An arginine on a short helix near the target's N-terminus stands out in a site built largely from hydrophobic strand residues. The target is a Cupin 2 barrel domain protein from Halobacteria, and the binder is a 73-residue helical minibinder.

Target sequence: MTHVPRAELLQQLDGADSDSARVVDTESMTVGLKRYREGPANEKGLREHTDDELYYILDGSGTIAVGDAVHSVAPGDVLYVEKGTSHDVQEVDEALTVLKVLAE

Starting binder: SFEDELKKIKEELKKNGLSDSDISAIMATLRFIASQFMEDNGIKDLDELSDEFLATLQTIASKLMEIAQKRKQ

Here is the predicted structure of the unmutated complex.
Amino acid sequence: MTHVPRAELLQQLDGADSDSARVVDTESMTVGLKRYREGPANEKGLREHTDDELYYILDGSGTIAVGDAVHSVAPGDVLYVEKGTSHDVQEVDEALTVLKVLAE
Amino acid sequence: SFEDELKKIKEELKKNGLSDSDISAIMATLRFIASQFMEDNGIKDLDELSDEFLATLQTIASKLMEIAQKRKQ
Repeated sequence: MTHVPRAELLQQLDGADSDSARVVDTESMTVGLKRYREGPANEKGLREHTDDELYYILDGSGTIAVGDAVHSVAPGDVLYVEKGTSHDVQEVDEALTVLKVLAE
Repeated sequence: SFEDELKKIKEELKKNGLSDSDISAIMATLRFIASQFMEDNGIKDLDELSDEFLATLQTIASKLMEIAQKRKQ
């Protein structure tokens, strides 16, 4: 079993010079962290993913559009986005850190 | 209890034919989520986690199983 404290995962994000860090990788799924910085999200150029995604909000707050619905999100929230459904992080009020599960 | 619930989830994943590596990844994800939830809410005993939260973990596990199964097809 792997246990990595949140602070260490955030350090991995900073050390990698990217907004994502990989936690677990299998043939079928990737579990990683993604950070969305404060401010208005880029609503253009967002593409449909080819795979299902699950998001668990670790920290921060904001709004995420899934299809035609807009959801306010906070720590502890879970979103599941089926393959073929558009989604967009619209507004980040406090920098979001999410656990993201997908196939990559 | 938390450990009993995770054991039930693990057995269900095995019944659905998931690989050992996928099962391990799902179980690690559930434990990570639980530890973060406990930290955020000041919970120090895993057995103080509510039935509602345990049901949420079960829902997450089911979705992660679906992800793993779709990828193998």

All structures and binding changes here are a model's predictions, not experimental observations. Each mutant is compared with the parent sequence, the best design up to that point.

## Mutant 1: T29M

Binder T29, on helix 2, only grazes the target's V31 and L99. With methionine there, the mutant scores level with the parent sequence. The longer side chain packs against V31, L99 and V101, but binder I33 loses the target's L99, so the gain may be offset.

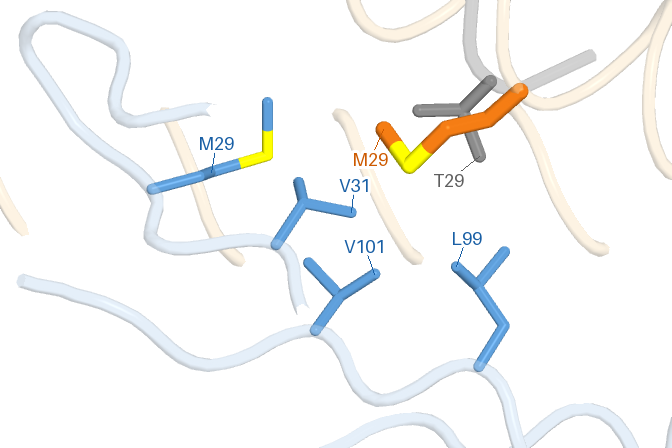
T29M near the target's M29, V31, L99 and V101, with the old side chain gray, the new one orange and target residues blue. The close-ups each come from a single predicted structure, whose polar contacts are dashed; the text goes by what most predictions agree on, which may be fewer bonds.

## Mutant 2: I33E

Binder I33, also on helix 2, rests on the target's Y56 and L99. Glutamate is predicted to destabilize the complex. No reliable pose emerges, but burying a charge against these hydrophobic side chains is probably costly.

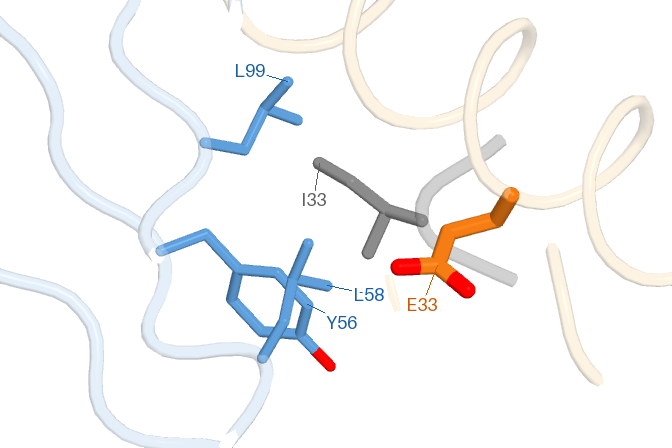
I33E beside the target's Y56, L58 and L99.

## Mutant 3: K63M

On helix 3, binder K63 lies against the target's L54 and Y80. Methionine leaves predicted binding essentially unchanged. It keeps both contacts and adds V78, while binder D40 loses its salt bridge to target R6. The lysine seems to contribute mainly through its carbon chain.

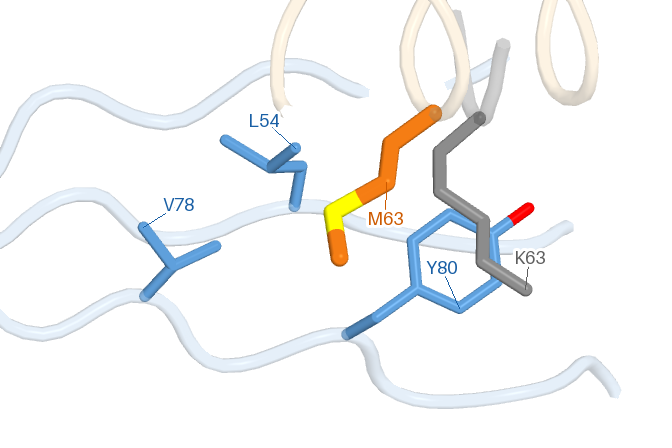
K63M with the target's L54, V78 and Y80.

## Mutant 4: I33M

Methionine replaces the binder isoleucine that contacts target Y56 and L99. This mutant is about as likely to bind as the parent sequence, by the model. Its pose is uncertain, but the contrast with glutamate suggests that hydrophobicity matters more here than exact shape.

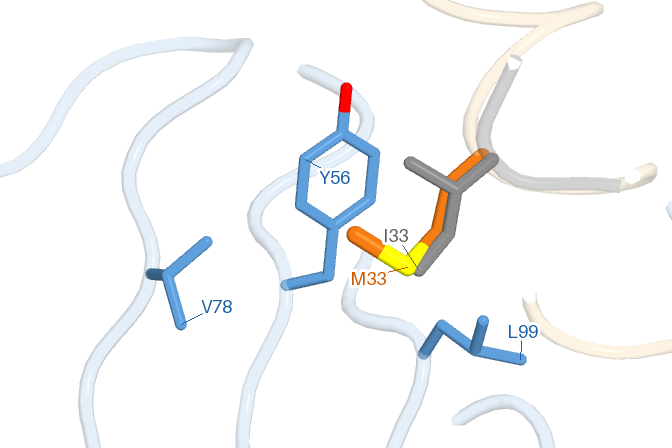
I33M near the target's Y56, V78 and L99.

## Mutant 5: I60S

Binder I60, on helix 3, packs against target V78. The serine mutant is predicted to bind worse. It cannot be placed with confidence, though a small polar side chain would plausibly leave the valine poorly covered.

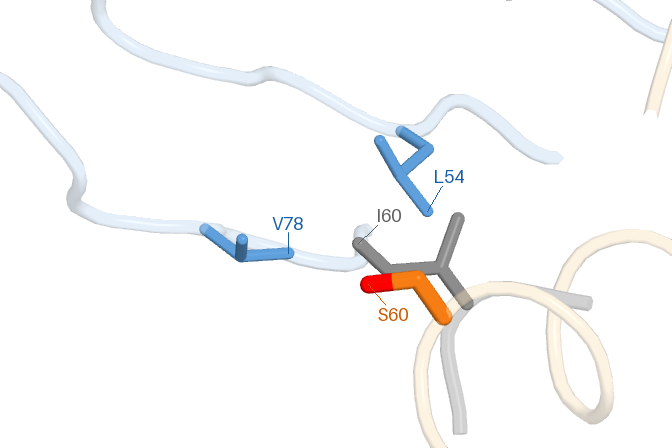
I60S by the target's L54 and V78.

## Mutant 6: D40W

Binder D40, on helix 2, forms a salt bridge with target R6. Tryptophan is predicted to stabilize the complex greatly, and the mutant becomes the parent sequence.

The indole packs against the target's R6, L9, L58, D59 and T97. The binder shifts, its F32 trading the target's L9 and L58 for V23 and V31. A broad ring covering both leucines and the arginine is probably worth more than the ion pair, although the new pose may contribute.

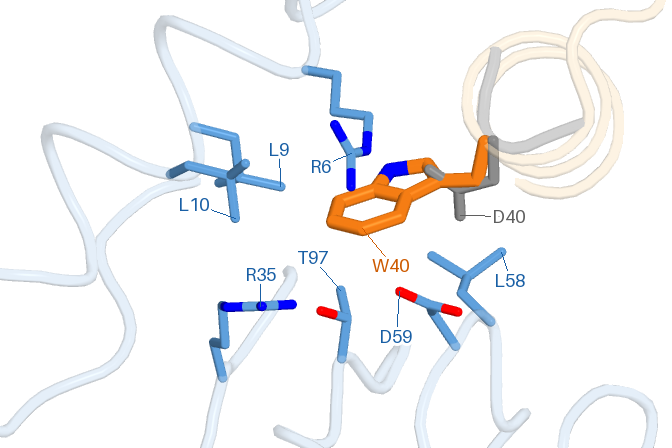
D40W with the target's R6, L9, L58, D59 and T97, the old binder laid onto the new pose.

## Mutant 7: D22N and E39Y

Binder D22 hydrogen bonds to target S28. Binder E39 lies against the target's H3, P5 and R6, hydrogen bonding to H3 and the R6 backbone. The double mutant scores far below the parent sequence and has no dependable pose. Losing carboxylates at both ends of helix 2 may loosen its polar anchors, but their shares cannot be separated.

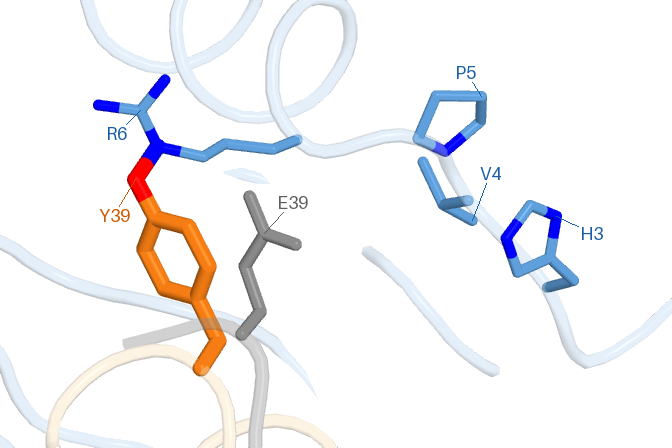
E39Y beside the target's H3, V4, P5 and R6.

## Mutant 8: I60L and L64A

Binder I60 contacts the target's L54 and V78, and binder L64 meets the target's M29. Together the substitutions are predicted to make binding much weaker. The model settles on no pose. Alanine could leave a cavity and leucine could fit differently from isoleucine, so either may be responsible.

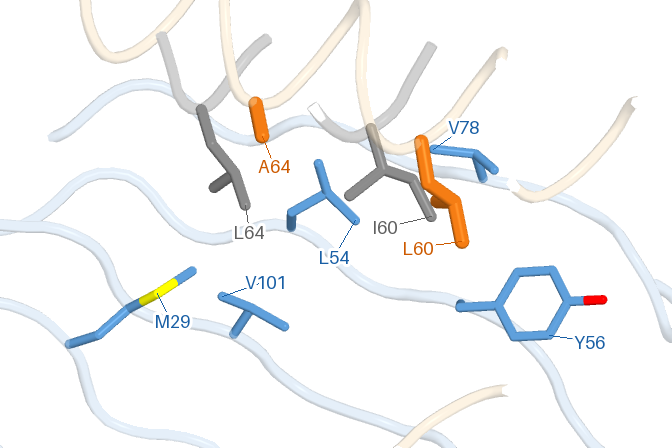
I60L and L64A among the target's M29, L54, V78 and V101.

## Mutant 9: Q36N

Binder Q36 reaches from helix 2 to the target's L33 and L58. With asparagine, the design is far less likely to bind, by the model. No trustworthy structure is available, but the amide is retained and only a methylene is removed, which points to reach as the requirement.

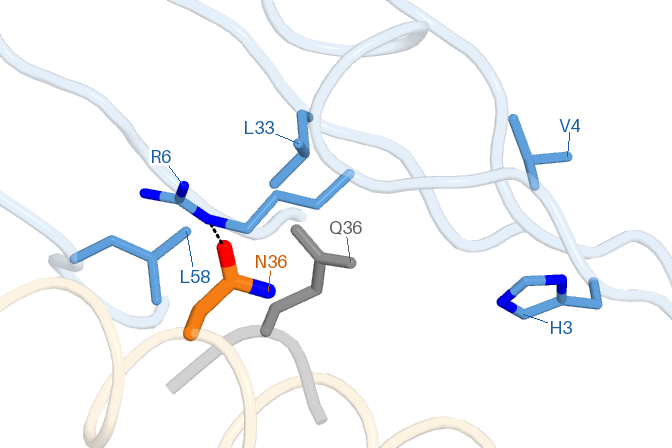
Q36N near the target's R6, L33 and L58.

## Mutant 10: A28G and T29D

Binder A28 brushes target V24, while binder T29 now packs against target V31. The pair is predicted to destabilize the complex severely, and the pose is unresolved. Glycine may weaken helix 2, and aspartate would bring charge to a nonpolar patch. Neither effect is isolated.

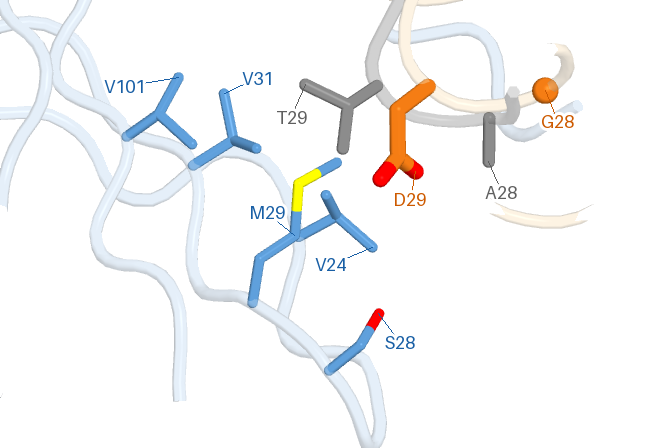
A28G and T29D with the target's V24, V31 and V101.

## Mutant 11: I67M and R71A

Late in helix 3, binder I67 contacts the target's D52, Y80 and A103. Binder R71 lies against target E104 and hydrogen bonds to its backbone. The mutant is predicted to bind more tightly, and both substitutions enter the parent sequence.

The methionine adds the target's E53 and L54, and the alanine sits against A103 and E104. Binder T29 and L64 also gain target V101. A flexible side chain next to a small one may let the helix seat more closely, but the credit belongs to the pair.

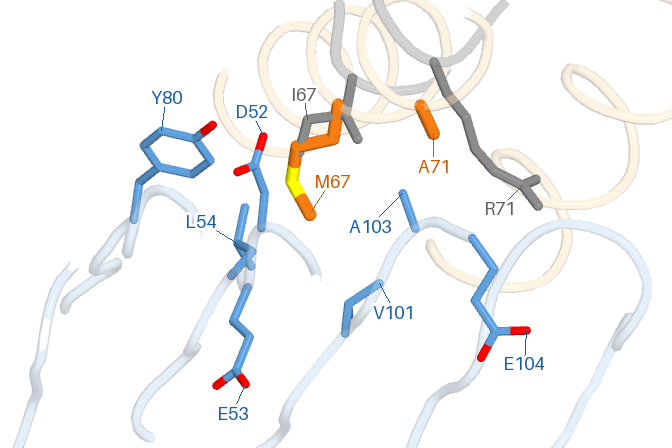
I67M and R71A with the target's D52, E53, L54, Y80, A103 and E104.

## Mutant 12: K63F and L64I

Binder K63 rests on the target's L54 and Y80, and binder L64 on its M29, L54 and V101. Predicted binding is far worse with both replaced. Without a credible pose, the cause stays open. Both new residues are hydrophobic, so a rigid ring or a branch close to the backbone may simply fit badly.

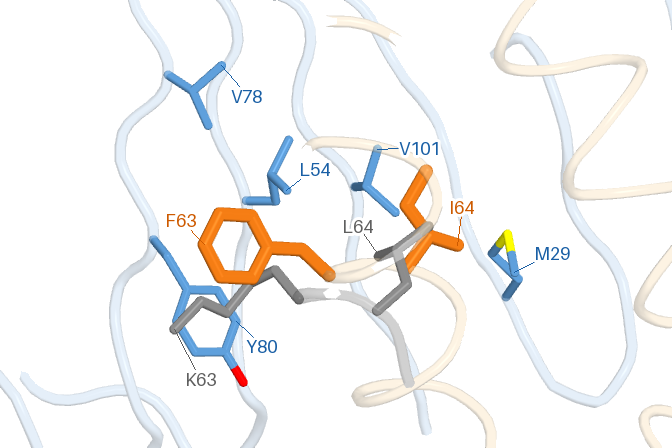
K63F and L64I near the target's M29, L54, Y80 and V101.

## Mutant 13: W40Y and F53L

Binder W40 spans the target's R6, L9, L10, L58, D59 and T97, whereas binder F53 hardly reaches target Y56. This mutant scores below the parent sequence. The tyrosine contacts only target P75, and the leucine has no lasting target contact. Lost indole coverage is a plausible cause, though F53L could also disturb the binder's own packing.

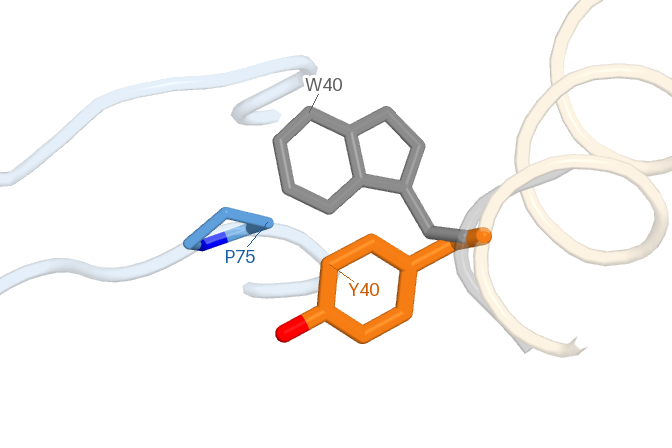
W40Y with the target's P75, the old binder laid onto the new pose.

## Mutant 14: F32H

Binder F32 sits among the target's T2, V24, V31, L33 and L99. Histidine is predicted to bind much more weakly. It touches only V23 and V24, and binder Q36 loses the target's H3 and L33. The smaller, more polar ring appears unable to fill this hydrophobic hollow.

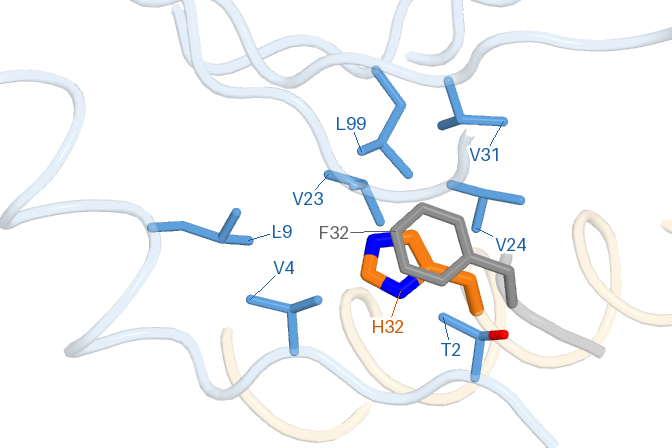
F32H among the target's T2, V23, V24, V31 and L99.

## Mutant 15: T56A

Binder T56, on helix 3, packs against the target's Y56. Alanine makes the design less likely to bind, by the model. It holds no steady target contact, presumably because a methyl group falls short of the tyrosine ring.

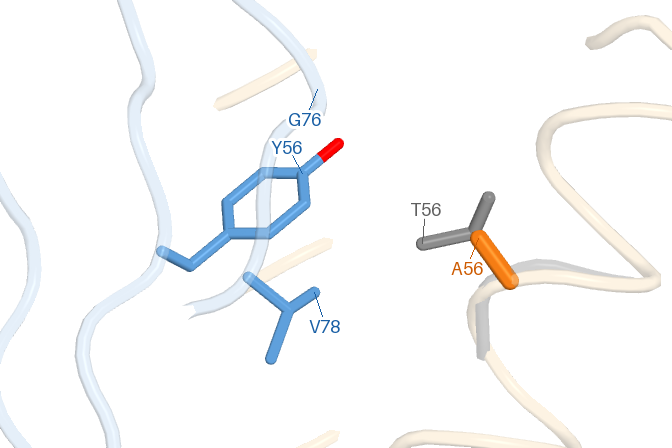
T56A near the target's Y56, G76 and V78.

## Mutant 16: T29V

Binder T29 now contacts the target's V31 and V101. Swapping its hydroxyl for a methyl is predicted neither to stabilize nor to destabilize the complex appreciably. Valine keeps only V31. As with methionine, extra hydrophobicity here seems to bring no net benefit.

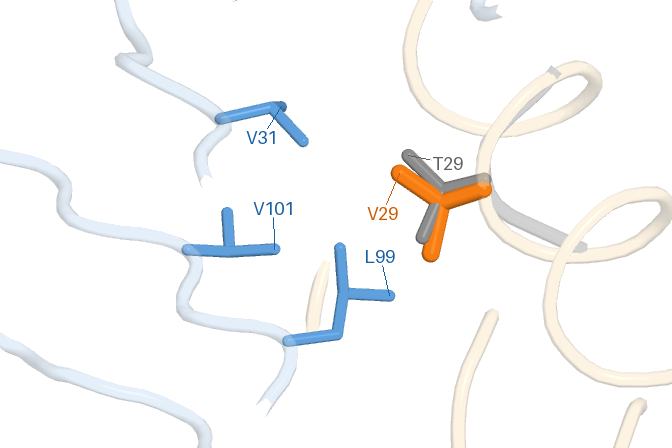
T29V with the target's V31, L99 and V101, the old binder laid onto the new pose.

## Mutant 17: K63I

Isoleucine replaces the binder lysine lying on target L54 and Y80. The mutant scores about the same as the parent sequence. Both contacts persist, again suggesting that an aliphatic chain suffices and the charge is dispensable.

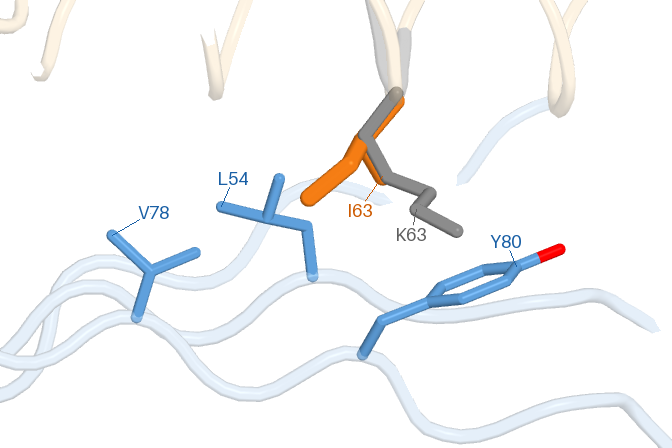
K63I beside the target's L54, V78 and Y80.

## Mutant 18: A28L

Binder A28 makes only glancing contact with target V24. The leucine mutant is predicted to bind better and becomes the parent sequence.

Leucine reaches the target's M1, V23 and V24, probably covering nonpolar surface that alanine leaves open. The pose also shifts: binder S21 and D22 engage target T26, while binder T29 leaves the target's V31 and V101.

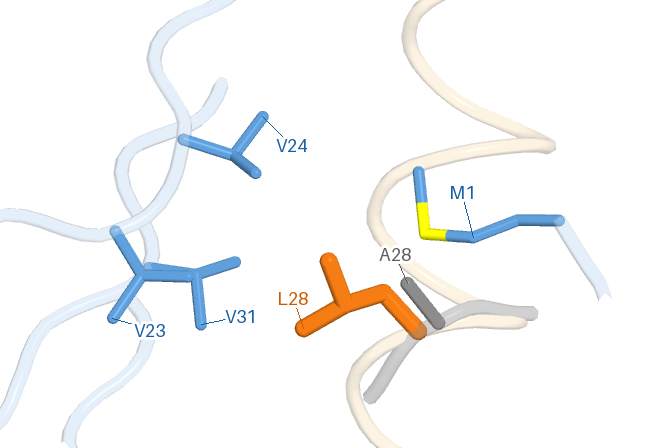
A28L with the target's M1, V23 and V24, the old binder laid onto the new pose.

## Mutant 19: D22N

Binder D22 hydrogen bonds to the target's T26 and S28 and packs against its M29. Asparagine alone is predicted to destabilize the complex. Only the bond to S28 remains, and the binder shifts, its S21 leaving target T26. A carboxylate probably accepts bonds from these loop hydroxyls better than an amide does, which may also explain part of mutant 7.

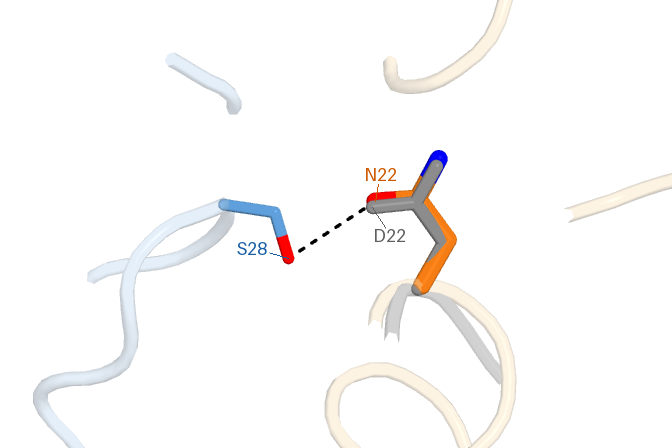
D22N with the target's S28, the old binder laid onto the new pose.

## The final design

The best design overall is mutant 18, carrying A28L, D40W, I67M and R71A. It is predicted to bind far better than the starting binder, with a confidently modelled interface.

Final binder: SFEDELKKIKEELKKNGLSDSDISAIMLTLRFIASQFMEWNGIKDLDELSDEFLATLQTIASKLMEMAQKAKQ

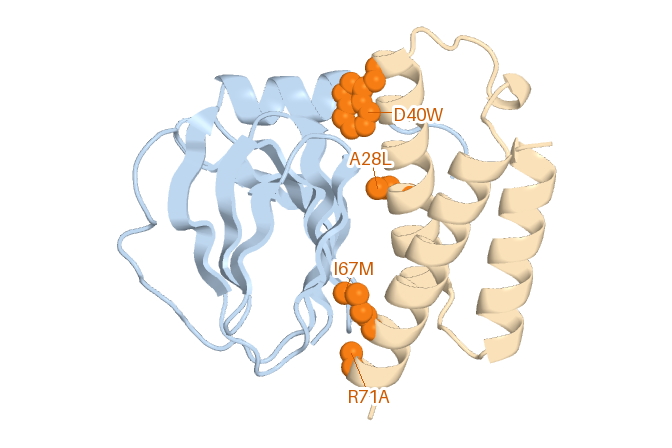
The final complex, with the target pale blue, the binder pale orange and side chains that differ from the start as orange spheres.

## What this target wants

The predictions favor broad hydrophobic coverage from binder helix 2. Tryptophan at 40 brings the largest predicted gain, though its partners vary with the pose and end as the target's Y56, L58, P75 and G76. Phenylalanine at 32 fills the space around target L9, L33 and L99, leucine at 28 covers V23 and V24, and position 33 suits isoleucine or methionine. Glutamine at 36 supplies reach, and aspartate at 22 holds the target's T26 and S28.

On binder helix 3, the model favors keeping T56, I60 and L64 against the target's strands, with M67 and A71 together near target A103. Position 63 accepts lysine, methionine or isoleucine, and position 29 accepts threonine, methionine or valine.

The predictions argue against charge at binder position 33, histidine at 32, asparagine at 22 or 36, and smaller side chains at 56 or 60. Glycine at 28 with aspartate at 29, and reshaping L64 along with a neighbor, are also disfavored, though only as pairs.